Editing a minibinder against a viral superoxide dismutase

Our target is the Cu-Zn superoxide dismutase of Paramecium bursaria Chlorella virus 1: MTKNTSSLNVTKPVSAIAVLEGPVKGTVRFVEESSKVKISVDISGLKPNRKHGFHVHEAGDLTDGCTSACAHFNPFGTAHGGPDSKIRHVGDLGNILADKNGKAKYSFYDSMIKLRGKCNIIGRAIVVHADTDDLGLGGNAESLKTGNAGKRIGCAVIGYAKENFC

We start from this 87-residue minibinder: NIKGLYKKTIDELIEMLRKSEDPLMSVFIIVALLQKFDNMSRKQLRAAKKVLEQVAERVKDDTSEAANMNKNMIKFFKELIEEKLAQ

Predicted starting complex, target first:
Amino acid sequence: MTKNTSSLNVTKPVSAIAVLEGPVKGTVRFVEESSKVKISVDISGLKPNRKHGFHVHEAGDLTDGCTSACAHFNPFGTAHGGPDSKIRHVGDLGNILADKNGKAKYSFYDSMIKLRGKCNIIGRAIVVHADTDDLGLGGNAESLKTGNAGKRIGCAVIGYAKENFC
Amino acid sequence: NIKGLYKKTIDELIEMLRKSEDPLMSVFIIVALLQKFDNMSRKQLRAAKKVLEQVAERVKDDTSEAANMNKNMIKFFKELIEEKLAQ
């Protein structure tokens, strides 16, 4: 077989996956659906009954744990916001909500992240934060950068999912 | 009192933006105005566009992070205004 196994089928929806393997563990799946990306979280080990900042960070580099993921993915150089804000980082996916058992298992959509082109998140990192993202409305300089979401409690590189190939 | 910005009227925010000499404060005011964008009248949109152009001129040679945010956010905001005024 001489076919290049790295080739994507560009006529099929691209799928991506991130696998969190620490105390905060599980998966985040991204699937192209028309003009949006469907995001499916299945994560455990979160602080129960709390919202947790949830962002794509620019670097898929976990050599220093979640710190080496650097800042939010922000190719347009704007202030931090929520997913529904007119001004946001591309990586600003808002918050995920943990249930009473510290689990988040549900899906939602985002229209700014992509799995190809300039806003492509593949090769970057998904990061889950300890605290609630104030969506850029916290009233201090940190709100414009991180939403005051606090410590990075889980992270994973976003890679192509197996469904693209096998 | 930056949290108080979200309680200001559109006209108050435009005037505050016109007077602002701090690039970081300008970023906060622009964010607050964008929260109210769908409620801005055509007169307010034109006034805001003029003030945004004044802010962009003030920071054109400033390489700070806040000044660069201003430049990028003003470009975006002016495009939104132009689209709405064309309707």

The site is mostly loops, and we can think of it as two patches. One runs from target G136 to K145, with L137, a pair of glycines and a short helical stretch carrying L144. It faces mainly binder helices 1 and 3. The other combines target F76 through A79 with K86 and I87, and meets binder helices 3 and 5.

All the structures and outcomes here come from a predictive model, so real binding may differ. Each variant is built on the running best and compared with it.

We begin with Q35F and N68Q, a pair strongly disfavored by the calculation. Binder Q35, on helix 3, rests against target L137, whereas the phenylalanine finds no stable partner, and binder Y6 loses that leucine too. On helix 5, position 68 gives up a faint contact with target G77. Disturbing the fit around L137 is a plausible cost, though we cannot separate the edits.

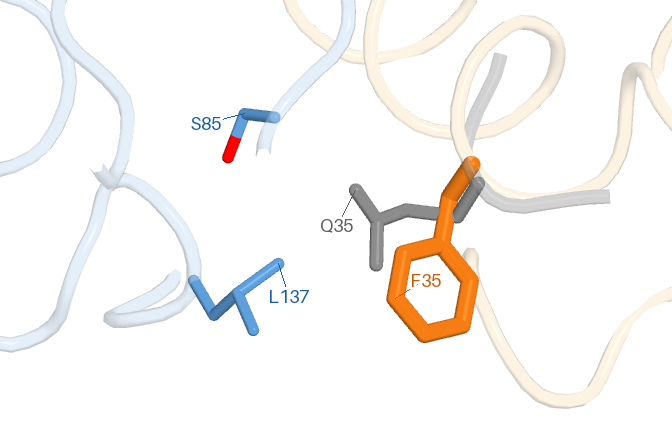
Q35F near target S85 and L137, with the old side chain in gray, the new one in orange and target residues in blue. In every panel, a dashed line is a polar contact in that particular model; some don't hold up in repeat predictions, and the text doesn't count them.

With Y6I, on helix 1, predicted binding is reduced. The tyrosine lies against target L137, which the shorter, branched isoleucine only grazes. Binder I2 picks up that leucine, but contacts with target G138, K86 and T78 are lost elsewhere.

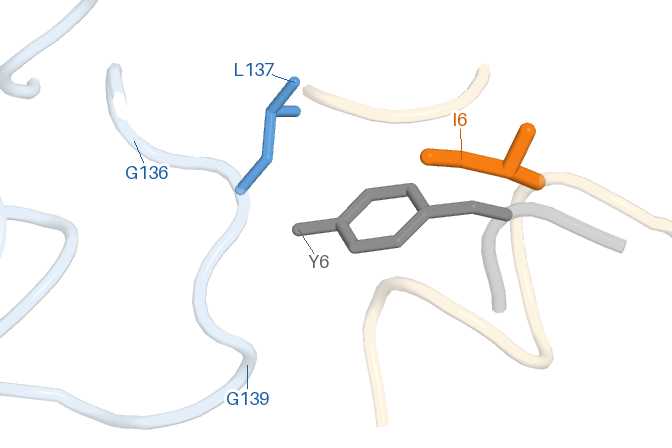
Y6I beside target G136, L137 and G139.

Next come F28L and F76H, and the modelled interaction gets stronger. On helix 3, the leucine keeps target G139 and L144 while releasing N140. On helix 5, the histidine keeps target I87 and trades K86 for T78 and the target's own F76, so a smaller, polar ring may suit this loop. Binder Y6 also gains a hydrogen bond to the backbone of target L137, and binder L24 meets target A141. Either edit could be responsible, and both enter the running best.

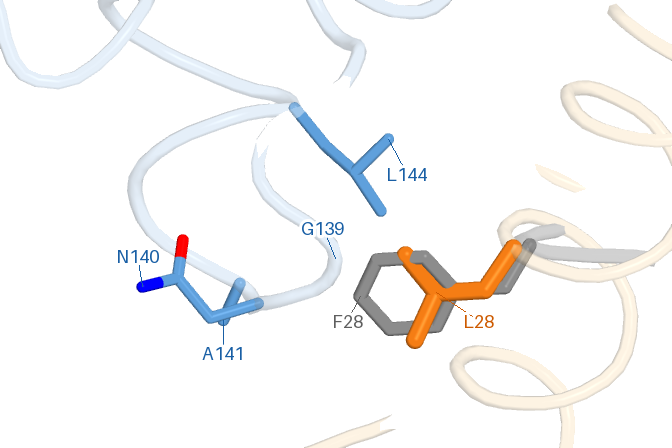
F28L among target G139, N140, A141 and L144.

E65W, on helix 5, is predicted to weaken binding greatly. The glutamate forms a salt bridge with target K145. Tryptophan lies against that lysine and target L144, but the added nonpolar surface apparently cannot replace the charge pairing.

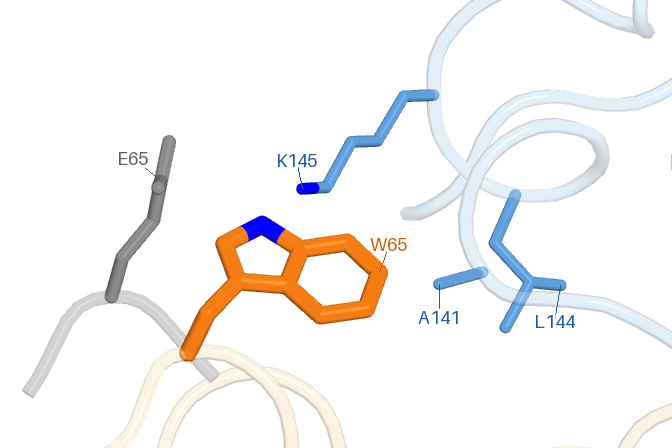
E65W with target A141, L144 and K145.

Back on helix 3, L28Y sharply reduces predicted binding. Tyrosine keeps target L144 but shifts from G139 to A141. Binder L24 and V27 lose their contacts, and the hydrogen bond from binder Y6 moves from target L137 to G136. Phenylalanine fitted here at the start, so the extra hydroxyl may be what unsettles the patch.

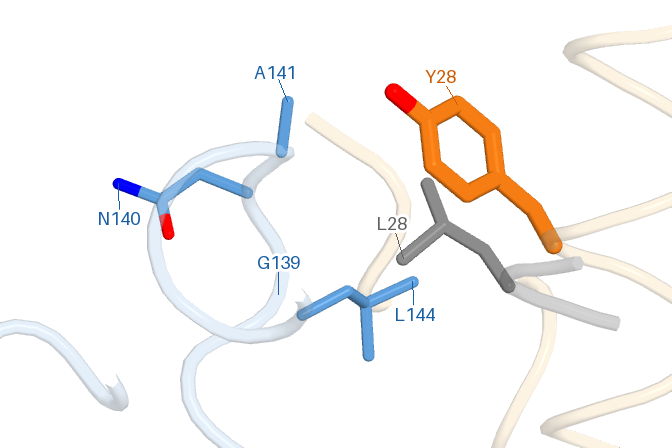
L28Y alongside target G139, N140, A141 and L144.

Now take I2G, on helix 1, which the calculation slightly favors. In the running best, the isoleucine only brushes target G139. Glycine makes a backbone-to-backbone hydrogen bond with it, and binder K3 settles against target G138. Removing a side chain probably lets the main chains approach more closely. We carry I2G forward.

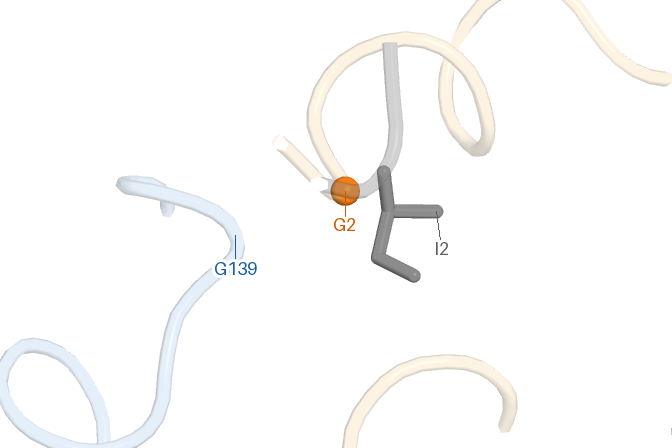
I2G next to target G139.

M73I, on helix 5, makes the modelled interaction weaker. Methionine spans target T78, A79 and I87, while isoleucine misses T78. Binder H76 loses that threonine too, and the salt bridge from binder E65 disappears. New hydrogen bonds to the target backbone do not seem to make up for the lost reach.

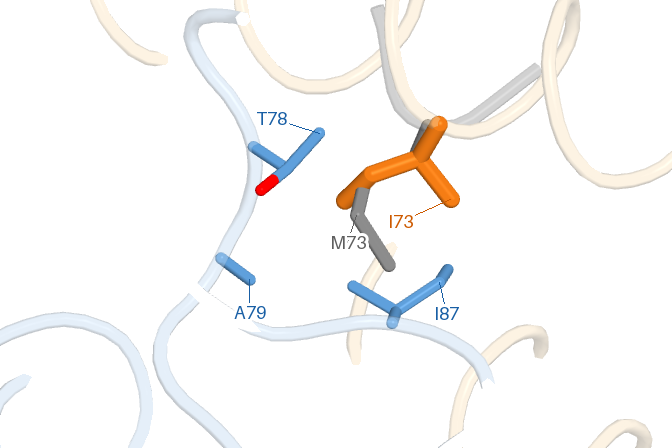
M73I facing target T78, A79 and I87.

When Y6L comes with Q35V, predicted binding is reduced. Both original residues contact target L137, and the tyrosine also hydrogen bonds to its backbone. Afterward, binder L6 has no lasting contact and V35 only a marginal one, suggesting a looser hold on this loop from both helices.

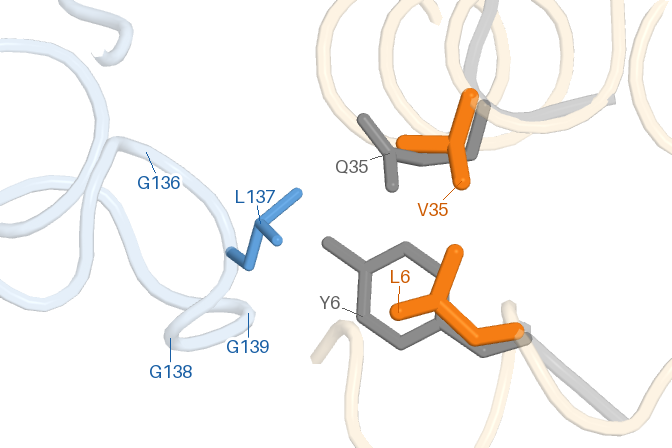
Y6L and Q35V around target G136 through G139.

At the same positions, Y6M with Q35H is predicted to weaken binding substantially. Methionine still reaches target L137 but lacks the tyrosine's hydrogen bond, and histidine hardly meets the leucine. The contacts do not explain why this pair fares worse than the previous one.

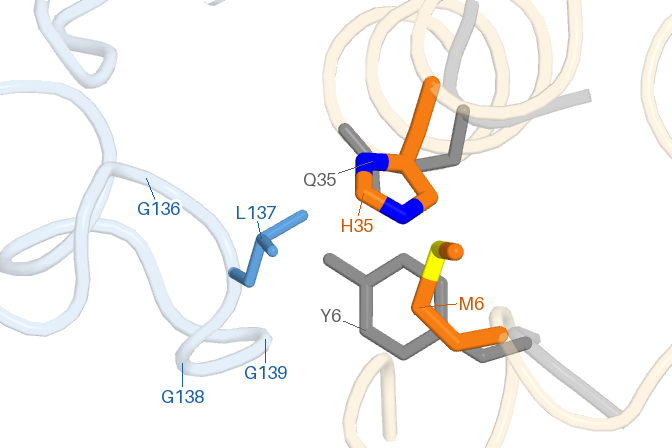
Y6M and Q35H around target G136 through G139.

At the binder's N terminus, N1Q and K3N make the modelled interaction much weaker. Position 1 stays at the fringe of the interface, while position 3 exchanges a firm contact with target G138 for glancing ones along that loop. Lysine's long side chain may help seat this end, although such modest local changes hardly account for the size of the effect.

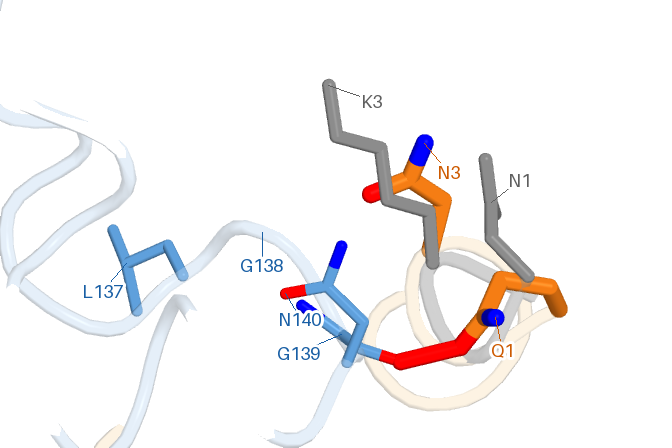
K3N and N1Q near target L137 through N140.

The calculation strongly disfavors Y6L combined with H76N. Binder L6 touches target L137 this time, but without the hydrogen bond. Asparagine keeps target I87 and loses target F76 and T78, which the histidine ring covers. Both patches give something up, so both edits may contribute.

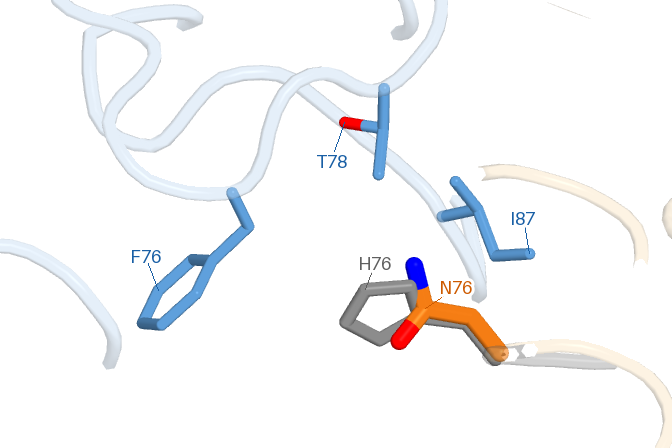
H76N with target F76, T78 and I87.

With Q35V and N70L, predicted binding is improved. Here the contacts offer no explanation: valine touches target L137 less than glutamine does, and position 70, on helix 5, has no consistent target partner before or after. More hydrophobic side chains might stabilize the binder's own fold, but that is conjecture. Both edits join the running best.

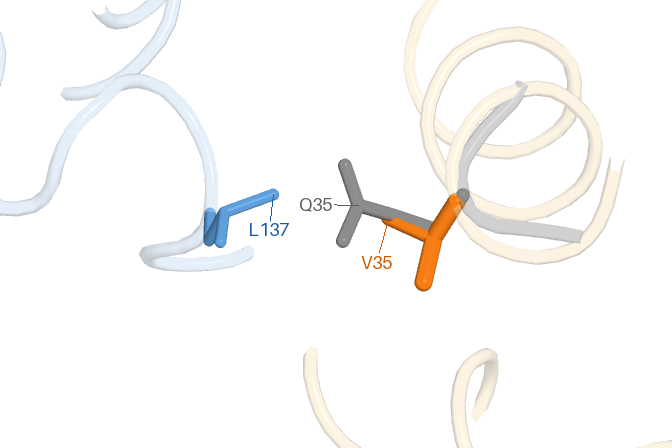
Q35V beside target L137.

Y6F together with L28F leaves predicted binding essentially unchanged. Binder F6 loses the hydrogen bond but stays against target L137, and binder F28 covers target G139, N140 and L144, as leucine does in the running best. The ring at position 6 may therefore matter more than its hydroxyl, unless the edits offset each other. We keep Y6 and L28.

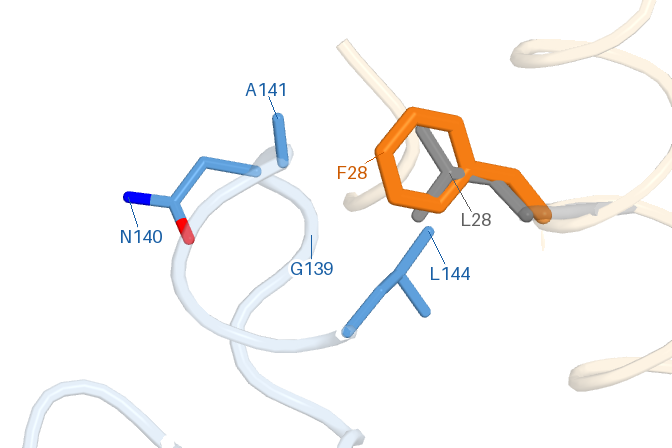
L28F among target G139, N140, A141 and L144.

For K3T with Y6I, the modelled interaction gets slightly weaker. Threonine gives up the lysine's contact with target G138 and only skims G139, while isoleucine loses hold of target L137. The direction agrees with earlier variants at these positions, though the penalty is small for what is lost.

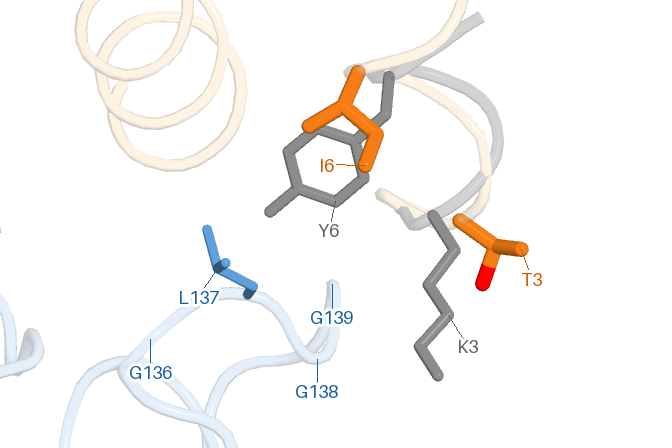
Y6I and K3T along target G136 through G139.

On helix 3, L34W and V35I greatly reduce predicted binding. Tryptophan adds target K86 to the existing contact with I87, and isoleucine meets target L137 more fully than valine. Yet binder K3, F37 and H76 lose target G138, K86 and F76, respectively. Extra bulk in one place may push other parts of the interface out of position.

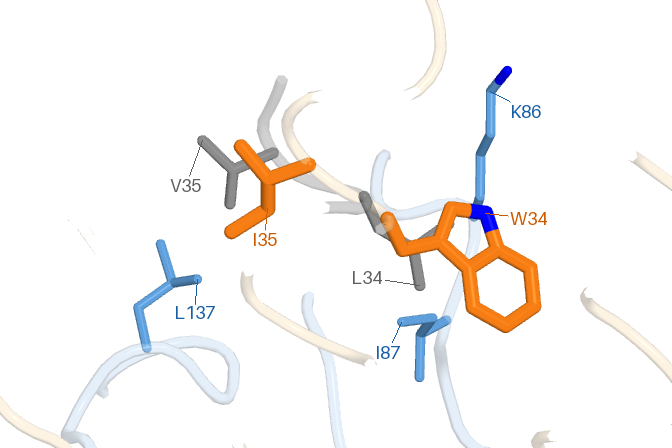
L34W and V35I with target K86, I87 and L137.

M73S is disfavored by the calculation. The small, polar serine scarcely reaches target T78, A79 and I87, all of which methionine contacts, and nearby binder H76 and L80 lose contacts too. Taken with M73I, this suggests that the spot needs a long, flexible, nonpolar side chain.

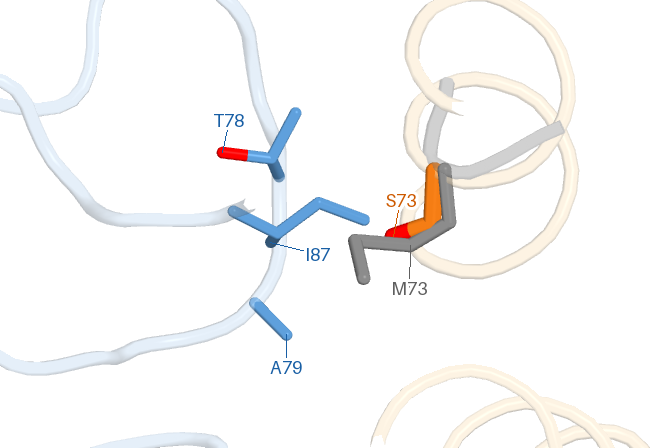
M73S facing target T78, A79 and I87.

Pairing F37E on helix 3 with F77I on helix 5 is predicted to weaken binding. Glutamate replaces the ring's contact with target K86 by a salt bridge, but binder D38 loses its own bridge to that lysine, so the charge pair merely moves. Isoleucine sits more firmly against target I87, while binder H76 slips away from target F76 and T78. The gains apparently fall short of the losses.

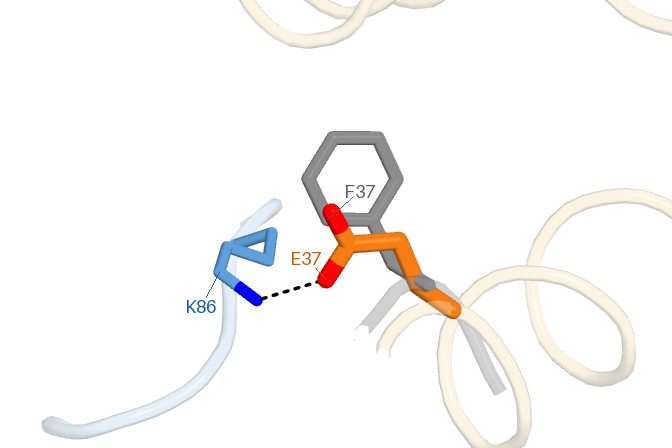
F37E next to target K86.

With F37D and D38Y, the modelled interaction gets weaker. Aspartate at 37 does not engage target K86, and tyrosine at 38 makes only passing contact, so both the ring contact and the salt bridge are gone. Binder K84 also ends up near that lysine, where the like charges may repel.

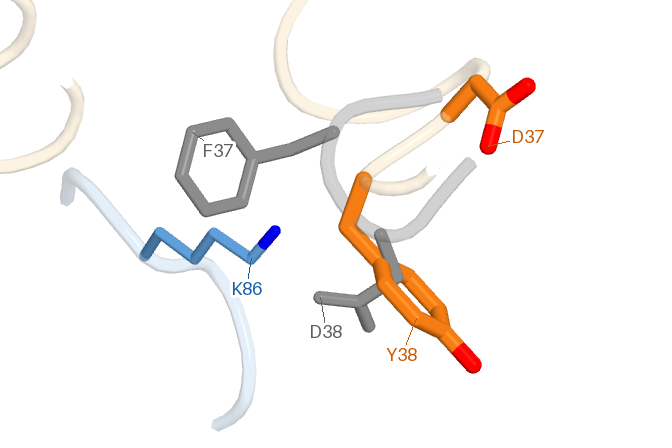
D38Y and F37D around target K86.

D38Y with M69V is slightly disfavored by the calculation. On helix 5, valine keeps the methionine's contact with target A79 and adds T78. The tyrosine, however, forfeits the salt bridge to target K86, and binder F37 loses that lysine as well. This seems the likelier cost, although neither edit is tested alone.

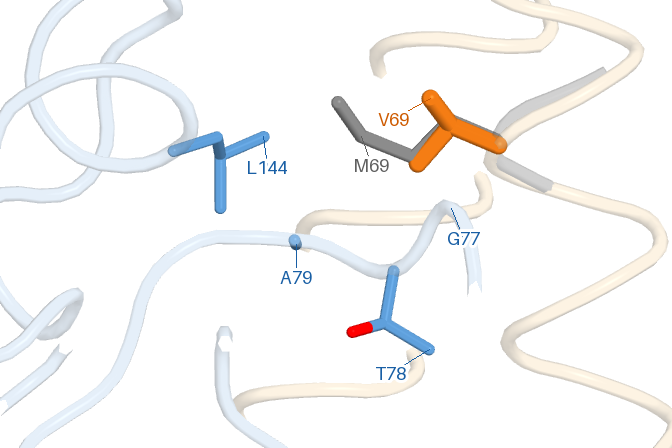
M69V near target G77, T78, A79 and L144.

The best design overall thus carries I2G, F28L, Q35V, N70L and F76H. It has a confidently modelled interface, and its predicted binding is much stronger than at the start. Here is its sequence: NGKGLYKKTIDELIEMLRKSEDPLMSVLIIVALLVKFDNMSRKQLRAAKKVLEQVAERVKDDTSEAANMLKNMIKHFKELIEEKLAQ

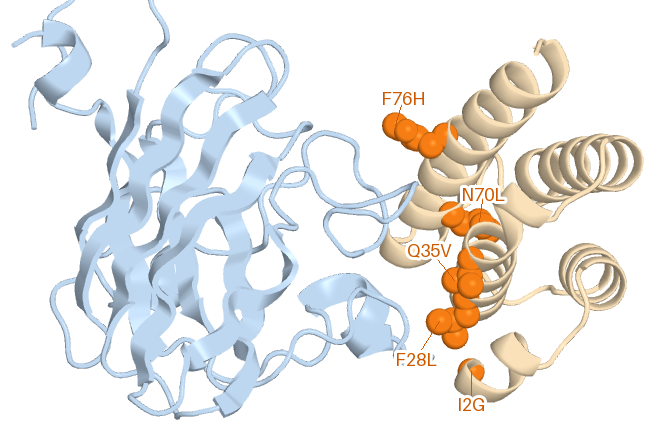
The whole final complex, with the target in pale blue, the binder in pale orange and the side chains that differ from the start as orange spheres.

So what does this target want from a binder? Along its L137 to G139 loop, the predictions favor a close approach, with glycine at binder position 2, lysine retained at 3 and an aromatic ring at 6. Against target L144, they favor nonpolar residues, with valine retained at binder position 27 and leucine or phenylalanine at 28. Valine at 35 and leucine at 70 are favored as a pair, for reasons the interface does not reveal.

On the other patch, the predictions favor methionine's reach at binder position 73 and a ring at 76, histidine in the best design, across target T78 and I87. They also favor keeping an acidic partner for each target lysine: binder E65 for K145, and binder D38, with F37 alongside, for K86. They argue against trading those salt bridges for aromatic bulk, shortening position 73, removing the ring at 6, placing tyrosine at 28, or crowding 34 and 35 with rings.